How does a small protein hold on to a surface that mixes greasy side chains, charged ones and polar backbone? Covering the greasy parts pays, but any polar group taken out of water needs a new partner. Here that surface belongs to a universal stress protein from an unclassified Limnohabitans, and the binder is a 74-residue miniprotein. All structures and binding changes are computed predictions, not laboratory measurements.

The target sequence is MTMFKKILVPTDGSDTSKKAVATALQLALERKSQVRLIHAIDELAYVSSHEYAGEMVGYAREYGAKILAEGLEFMKSMGVEGDTKLIDFAGARLGDTVADEALSWGADLIVLGTHGRRGIGRFLLGSGAEQVTRLAPVPVLMVRNPEAKDS

The starting binder is RRRERREALVELFREAYRFFKALGLSVTPALYDKGDPDDPVLVFVIYPPDDDDDDDDEEFERFLEELERLLERR

The predicted pose of the binder on its target:
């Protein structure tokens, strides 16, 4: 049974998501897998004024493109095959959007970052990561920062 | 069939566990319960190895026992 050949990694540019990307790239080297980095934007986040919507969407797209360009550069530096995709989920749920991307691209693994502590029964996920995990159609690998020591 | 689906899911978990352990990672498997026992989400929580990982195998086997109980329930 061949697993983890197409790895989907949602990223928001945070340190947590960067560690998730790094782990996904290590897996991809071992498996000779493809990685798709995605960044999702909710363009319907502004409801009140239409006259500024274009500028706000433009800033969000520019920021997302920068995140993905940095991730792509990291991928290339490691020699991992892959691409990036900027996605507008237009008021849909983030989890549905990631799930649809996993199915349409044929991902067999989603990799996420988390801040959760080791051993806690309930994960301390952000609302986006919890929703992605809840709705995922494929296994989810959560990458946690080591927090075992405080010195 | 329910039995075949259960056996396939358990085997998937074993293969995934072996894969991550072969990479030298510390692995803590979990299920995220969506409220539908027939559609659990498989979650692995991993972190870099930094200490003794002897408990991982025992913890994984306990996880498989709990998984089988959940799949047998409705």
């Amino acid at each position: 049974m061949t697993m983890f050949k197409k790895i989907l990694v949602p990223t928001d540019g945070s340190d947590t998501s960067k560690k998730a990307v790094a782990t996904a790239l290590q897996l991809a080297l071992e498996r000779k897998s493809q990685v798709r980095l995605i960044h999702a934007i909710d363009e319907l986040a502004y409801v009140s004024s239409h006259e500024y919507a274009g500028e706000m969407v433009g800033y969000a797209r520019e920021y997302g493109a920068k995140i993905l360009a940095e991730g792509l550069e990291f991928m290339k530096s490691m020699g991992v095959e892959g691409d990036t995709k900027l996605i507008d989920f237009a008021g849909a749920r983030l989890g549905d959007t990631v799930a649809d991307e996993a199915l349409s691209w044929g991902a067999d693994l989603i990799v996420l970052g988390t801040h959760g502590r080791r051993g806690i029964g309930r994960f301390l996920l952000g609302s986006g990561a919890e929703q992605v995990t809840r709705l995922a159609p494929v296994p989810v690998l959560m990458v946690r920062n080591p927090e075992a020591k405080d010195s | 069939r329910r039995r075949e689906r259960r056996e396939a899911l358990v085997e998937l978990f074993r293969e995934a566990y072996r894969f991550f352990k072969a990479l030298g990672l510390s692995v803590t498997p979990a299920l995220y319960d969506k409220g539908d026992p027939d559609d659990p989400v498989l979650v692995f929580v991993i972190y870099p190895p930094d200490d003794d990982d002897d408990d991982d195998d025992e913890e994984f086997e306990r996880f498989l026992e709990e998984l089988e109980r959940l799949l047998e329930r409705r």

Each design is made from the parent sequence, meaning the best one so far, and every substitution is in the binder.

Will Leu12Phe/Val43Phe let the binder engage the target more strongly? No, about as strongly, by prediction. The substitutions put aromatic rings in the binder's first helix and second strand. Neither version can be placed reliably on the target, so there are no contacts to compare, and the starting binder remains the parent sequence.

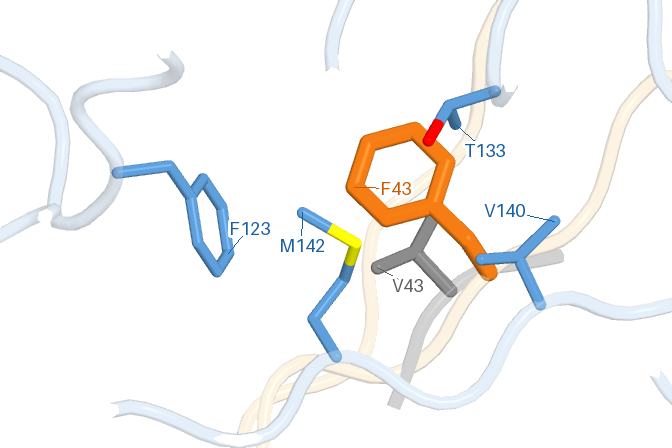
Val43Phe is shown with target Phe123, Thr133, Val140 and Met142, with the old side chain gray, the new one orange and target residues blue. Each close-up shows one of several predicted models, with close polar atoms joined by dashes; the discussion ignores those that don't recur across predictions.

Does Ile46Val impair binding to the target? No, predicted binding is left intact. This second-strand position loses one carbon while staying branched and hydrophobic. The binder still has no settled position, and the substitution is not kept.

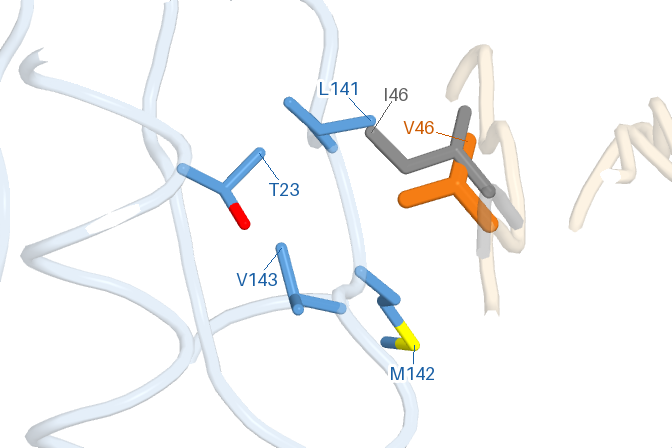
Ile46Val is shown with target Thr23, Leu141, Met142 and Val143.

Is Phe20Ala/Tyr32Phe affinity-enhancing, affinity-reducing or affinity-neutral? It is predicted to be affinity-reducing, and is dropped. The first helix loses an aromatic ring and the first strand a hydroxyl. Either loss could matter, but without a trustworthy complex before or after, contacts cannot say which.

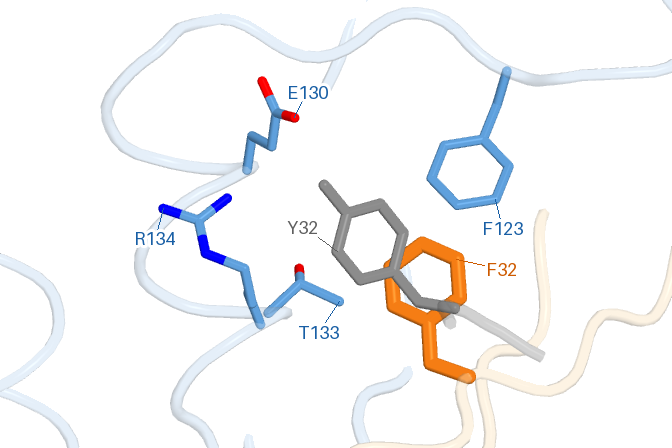
Tyr32Phe is shown with target Phe123, Glu130, Thr133 and Arg134.

In which direction does affinity move with Phe44Leu? Nowhere; the computed affinity stays put. A smaller aliphatic side chain replaces a ring on the second strand, and the binder's placement remains uncertain. The parent sequence is unchanged.

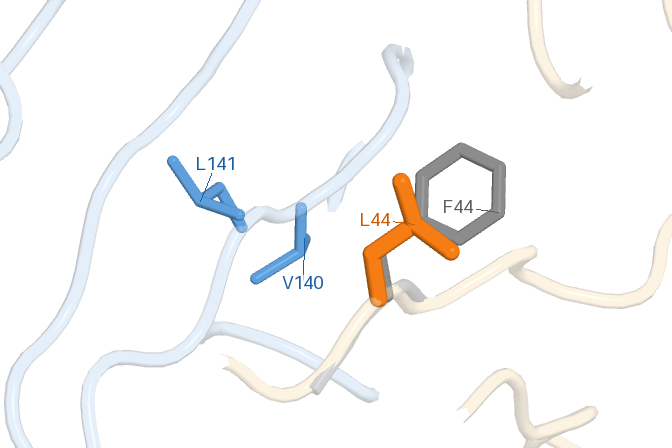
Phe44Leu is shown with target Val140 and Leu141.

Will Tyr32Asp give the binder a stronger hold? No, the predicted hold is weaker, and the design is discarded. Aspartate is short, charged and poorly suited to strands, so it may unsettle the first strand, although neither version docks clearly enough to support an explanation.

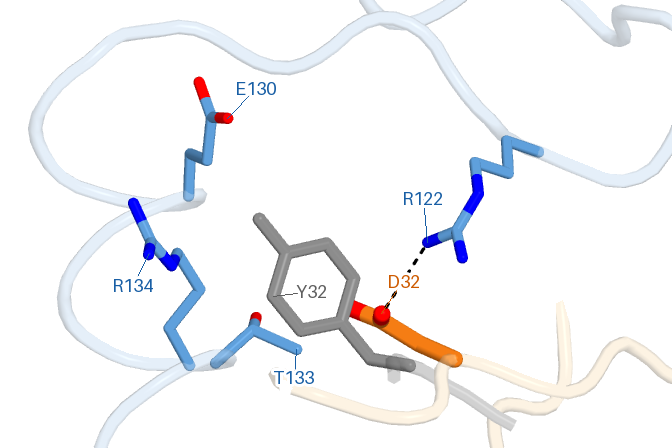
Tyr32Asp is shown with target Arg122, Glu130, Thr133 and Arg134.

Does Leu42Met impair binding? No, modelled binding is about the same. Trading a branched hydrophobic side chain for a flexible one on the second strand leaves the binding mode unresolved, and leucine stays.

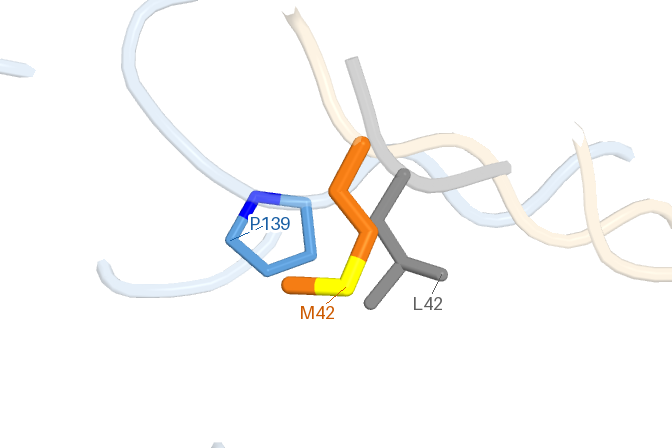
Leu42Met is shown with target Pro139.

How should the effect of Ala16Leu/Phe44Leu on affinity be categorised? The pair is predicted to be affinity-enhancing, and this design becomes the parent sequence. A definite complex now appears. Binder Leu16, on the first helix, rests against target Phe4 and Leu27. Binder Leu44 touches target Leu141, and its backbone hydrogen bonds to that of target Val140 and Met142, pairing strand with strand.

Since Phe44Leu alone makes no clear difference, the gain appears to need Leu16, which probably reaches a hydrophobic patch that alanine is too short to cover. Whether it also needs Leu44 is unknown, because Ala16Leu is not tried alone.

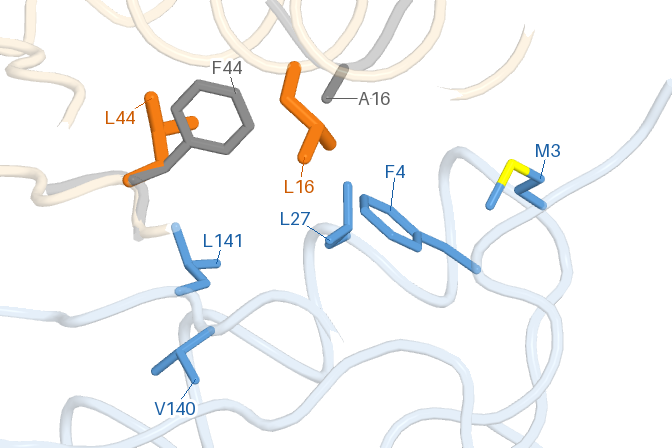
Ala16Leu/Phe44Leu is shown with target Met3, Phe4, Leu27, Val140 and Leu141.

Will Val45Thr let the binder engage the target more strongly? Yes, more strongly in the prediction, so it is carried forward. Valine on the second strand lies against target Met142; threonine keeps that contact and adds target Phe123, while binder Tyr32 loses touch with target Leu125. Threonine retains the branched shape that strands favor, and its hydroxyl may suit a partly exposed position.

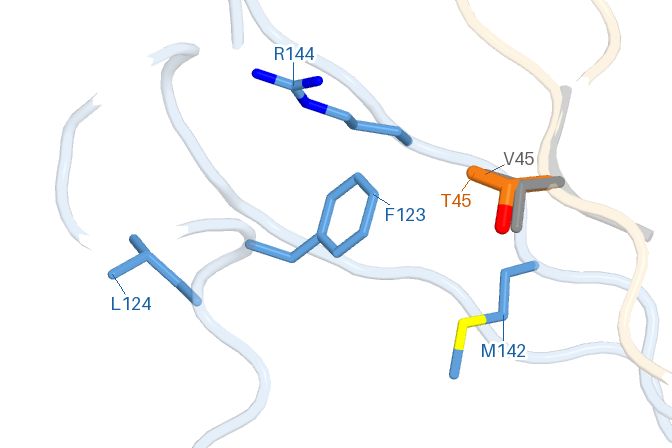
Val45Thr is shown with target Phe123, Leu124, Met142 and Arg144.

Does Phe19Tyr weaken binding? No, binding is expected to hold steady. Either ring on the first helix leans on target Leu27 and Glu30, and the added hydroxyl seems to find no partner. The parent sequence keeps phenylalanine.

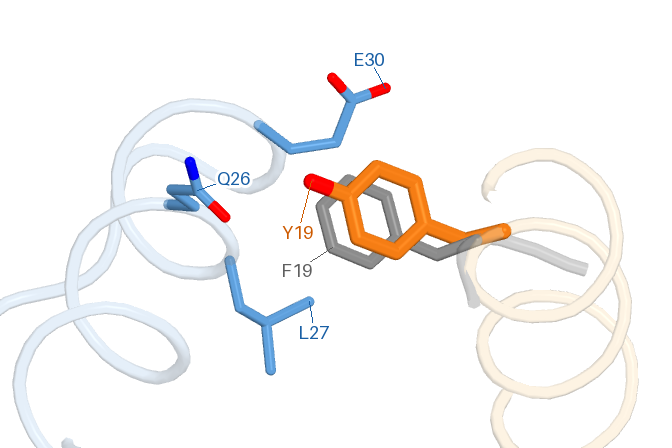
Phe19Tyr is shown with target Gln26, Leu27 and Glu30.

Which way does affinity move with Leu42Ile? Upward, as computed, and isoleucine joins the parent sequence. Position 42 keeps its backbone hydrogen bond with target Val140 but loses contact with target Pro139. Elsewhere, binder Tyr32 gains a hydrogen bond to target Arg134, and binder Leu44 parts from target Leu141. These mixed changes do not clearly explain the gain; isoleucine's preference for strands may steady the pairing.

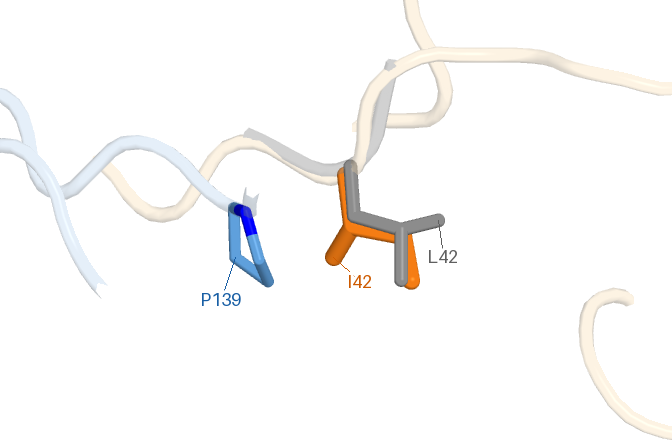
Leu42Ile is shown with target Pro139.

Is Phe20Arg/Leu44Ile affinity-enhancing, affinity-reducing or affinity-neutral? It is strongly affinity-reducing in the model, and is rejected. In the parent sequence, Phe20 covers target Thr23 and Leu141, while Leu44 pairs with the backbone of target Val140 and Met142. Afterward the binder has no dependable placement. A charge forced against a hydrophobic patch is a plausible cause, but the isoleucine could also contribute.

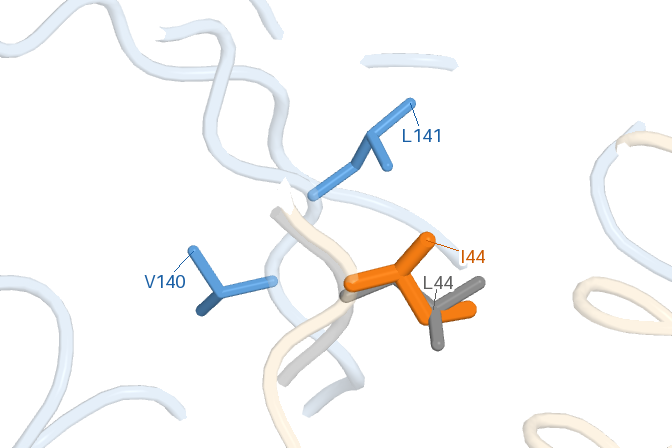
Leu44Ile is shown with target Val140 and Leu141.

Will Phe13Gln/Leu44Glu tighten the binder's grip? No, the predicted grip is far weaker, and neither substitution is kept. Binder Phe13, on the first helix, sits against target Pro139, and binder Leu44 lies in the middle of the paired strand. With both made polar, the defined complex disappears, perhaps because glutamine and glutamate are costly to bury there.

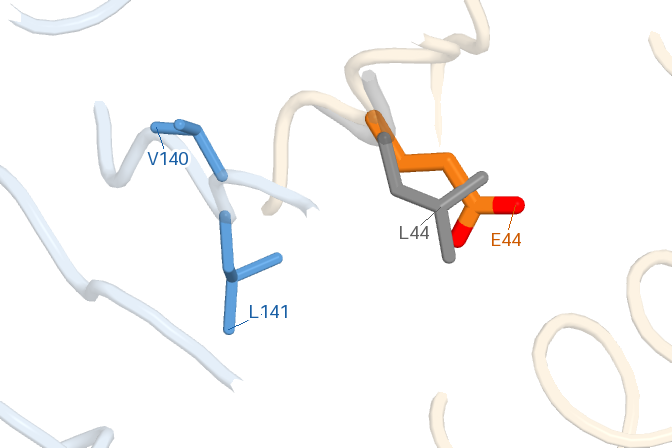
Leu44Glu is shown with target Val140 and Leu141.

Does Ala8Phe/Leu44Ala impair binding? Yes, predicted binding is severely impaired, so the parent sequence stands. Binder Ala8, on the first helix, has no lasting target contact, and Leu44 bonds through its backbone, yet the new design no longer docks convincingly. Alanine could make the same backbone bonds, so leucine's bulk may support the strand, or the new ring at position 8 may get in the way.

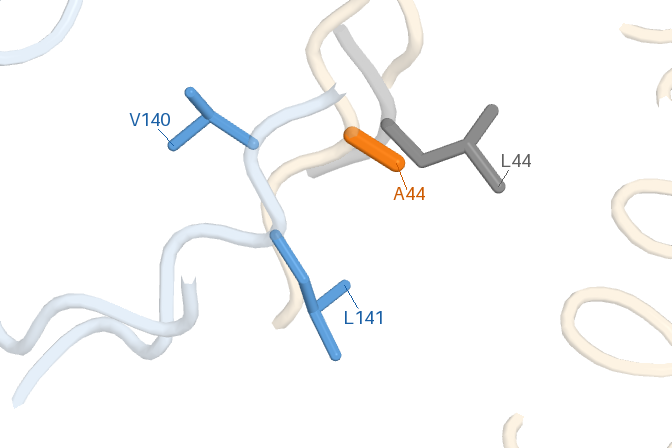
Leu44Ala is shown with target Val140 and Leu141.

In which direction does affinity move with Ala8Met/Phe20Asp? Steeply downward, by prediction, and the design is set aside. Methionine enlarges a position with no steady contact, while aspartate replaces the ring that covers target Thr23 and Leu141. No clear binding mode survives. Charge at binder position 20 is again a suspect, though its effect cannot be separated from the accompanying substitution.

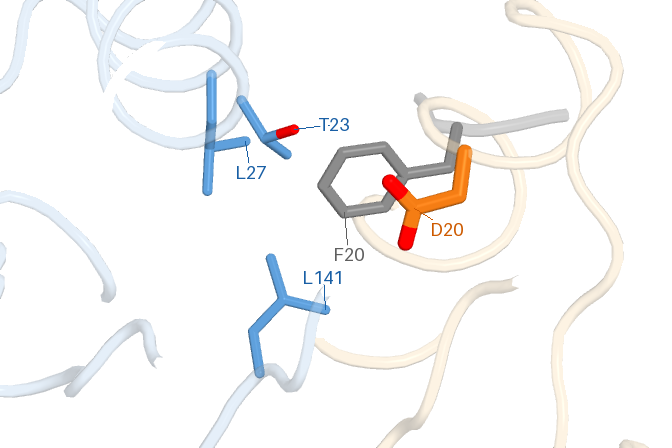
Phe20Asp is shown with target Thr23, Leu27 and Leu141.

How should the effect of Tyr32Val/Ile46Val on affinity be categorised? The pair is computed to be affinity-enhancing, and both enter the parent sequence. Binder Tyr32 touches target Thr133 and Arg134 and hydrogen bonds to the latter, whereas Val32 makes no persistent contact. Binder Val46 does what isoleucine does, meeting target Leu141 and Val143 and bonding backbone to backbone with target Met142 and Arg144. Binder Phe20 loses its contact with target Thr23.

The contacts therefore do not account for the improvement. Valine may suit the binder's own sheet better at one or both positions. Ile46Val alone is neutral, but only in the starting binder with its uncertain placement, so neither substitution can take the credit here.

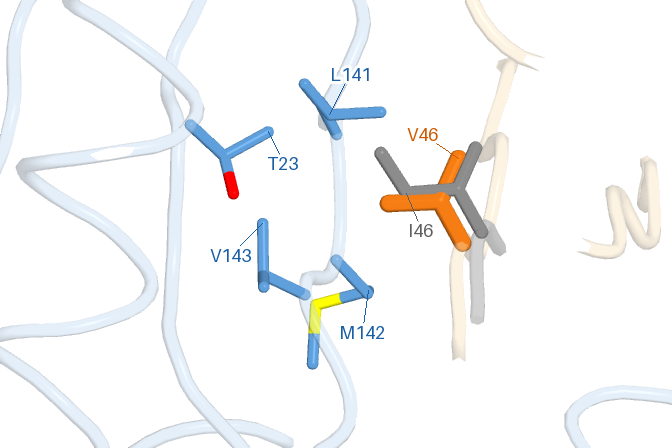
Ile46Val is shown with target Thr23, Leu141, Met142 and Val143.

Will Asp52Glu let the binder engage the target more strongly? No, about as strongly, according to the model. This loop position keeps its negative charge and has no steady contact with the target in either form, so the extra length probably has little to act on. Aspartate stays.

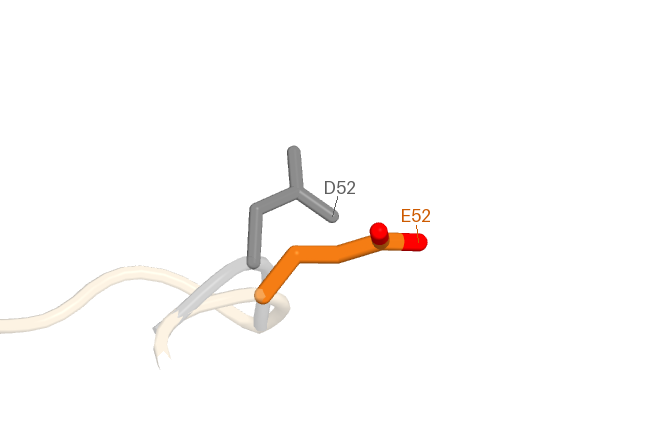
Asp52Glu is shown with no target residue near enough to be drawn.

Does Phe19His/Leu44Lys impair binding? Yes, modelled binding is greatly impaired, and the design is dropped. Binder Phe19 lies across target Gln26, Leu27 and Glu30, and binder Leu44 pairs with target Val140 and Met142. After the substitutions, the binder cannot be placed with confidence. A smaller, more polar ring may cover the target helix poorly, and lysine brings a charge beside a hydrophobic strand; either or both could be responsible.

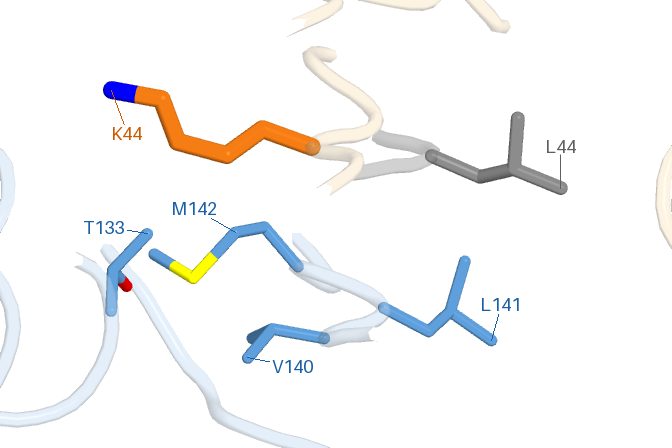
Leu44Lys is shown with target Thr133, Val140, Leu141 and Met142.

The best design overall carries Ala16Leu/Tyr32Val/Leu42Ile/Phe44Leu/Val45Thr/Ile46Val. It has a well-defined modelled interface and is predicted to bind far better than the starting binder.

Its sequence is RRRERREALVELFRELYRFFKALGLSVTPALVDKGDPDDPVIVLTVYPPDDDDDDDDEEFERFLEELERLLERR

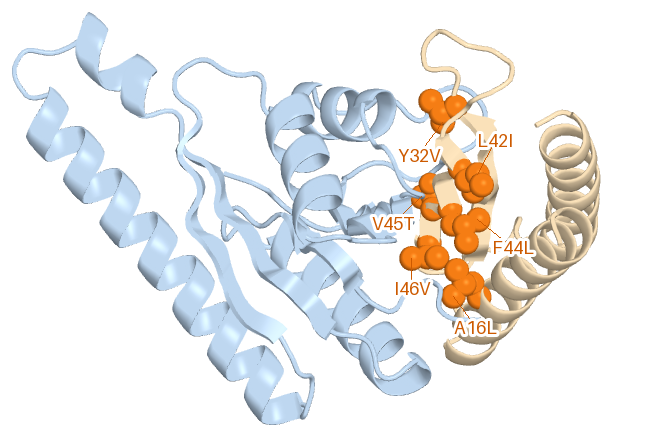
The whole final complex is shown with the target pale blue, the binder pale orange and the side chains that differ from the start as orange spheres.

The predictions favor a binder that pairs a strand with the target's strand from Val140 to Arg144. Binder Ile42, Leu44 and Val46 supply the backbone hydrogen bonds. Branched, strand-forming side chains suit positions 42, 45 and 46: in the final complex Ile42 again touches target Pro139, Thr45 meets target Met142, and Val46 meets target Leu141 and Val143. Leucine is the best-supported choice at 44.

They also favor a helix that lays large hydrophobic side chains over the neighbouring surface. Binder Leu16 covers target Phe4 and Leu27, flanked by binder Leu12 on target Met3 and Phe4, Phe13 on target Phe4 and Pro139, Phe19 around target Leu27, and Phe20 on target Leu141. Polar contacts complete the interface, with a salt bridge from binder Glu15 to target Arg31 and hydrogen bonds from binder Asp33 and Lys34 to target Arg134 and Ala136, respectively. Position 32 need not touch the target at all.

The changes to avoid appear to be polar or charged replacements for the rings at 13, 19 and 20, and charge, lost bulk or even isoleucine at 44. Each of those warnings comes from a design with paired substitutions, so the predictions argue more firmly for keeping the hydrophobic face intact as a whole than for any single residue on it.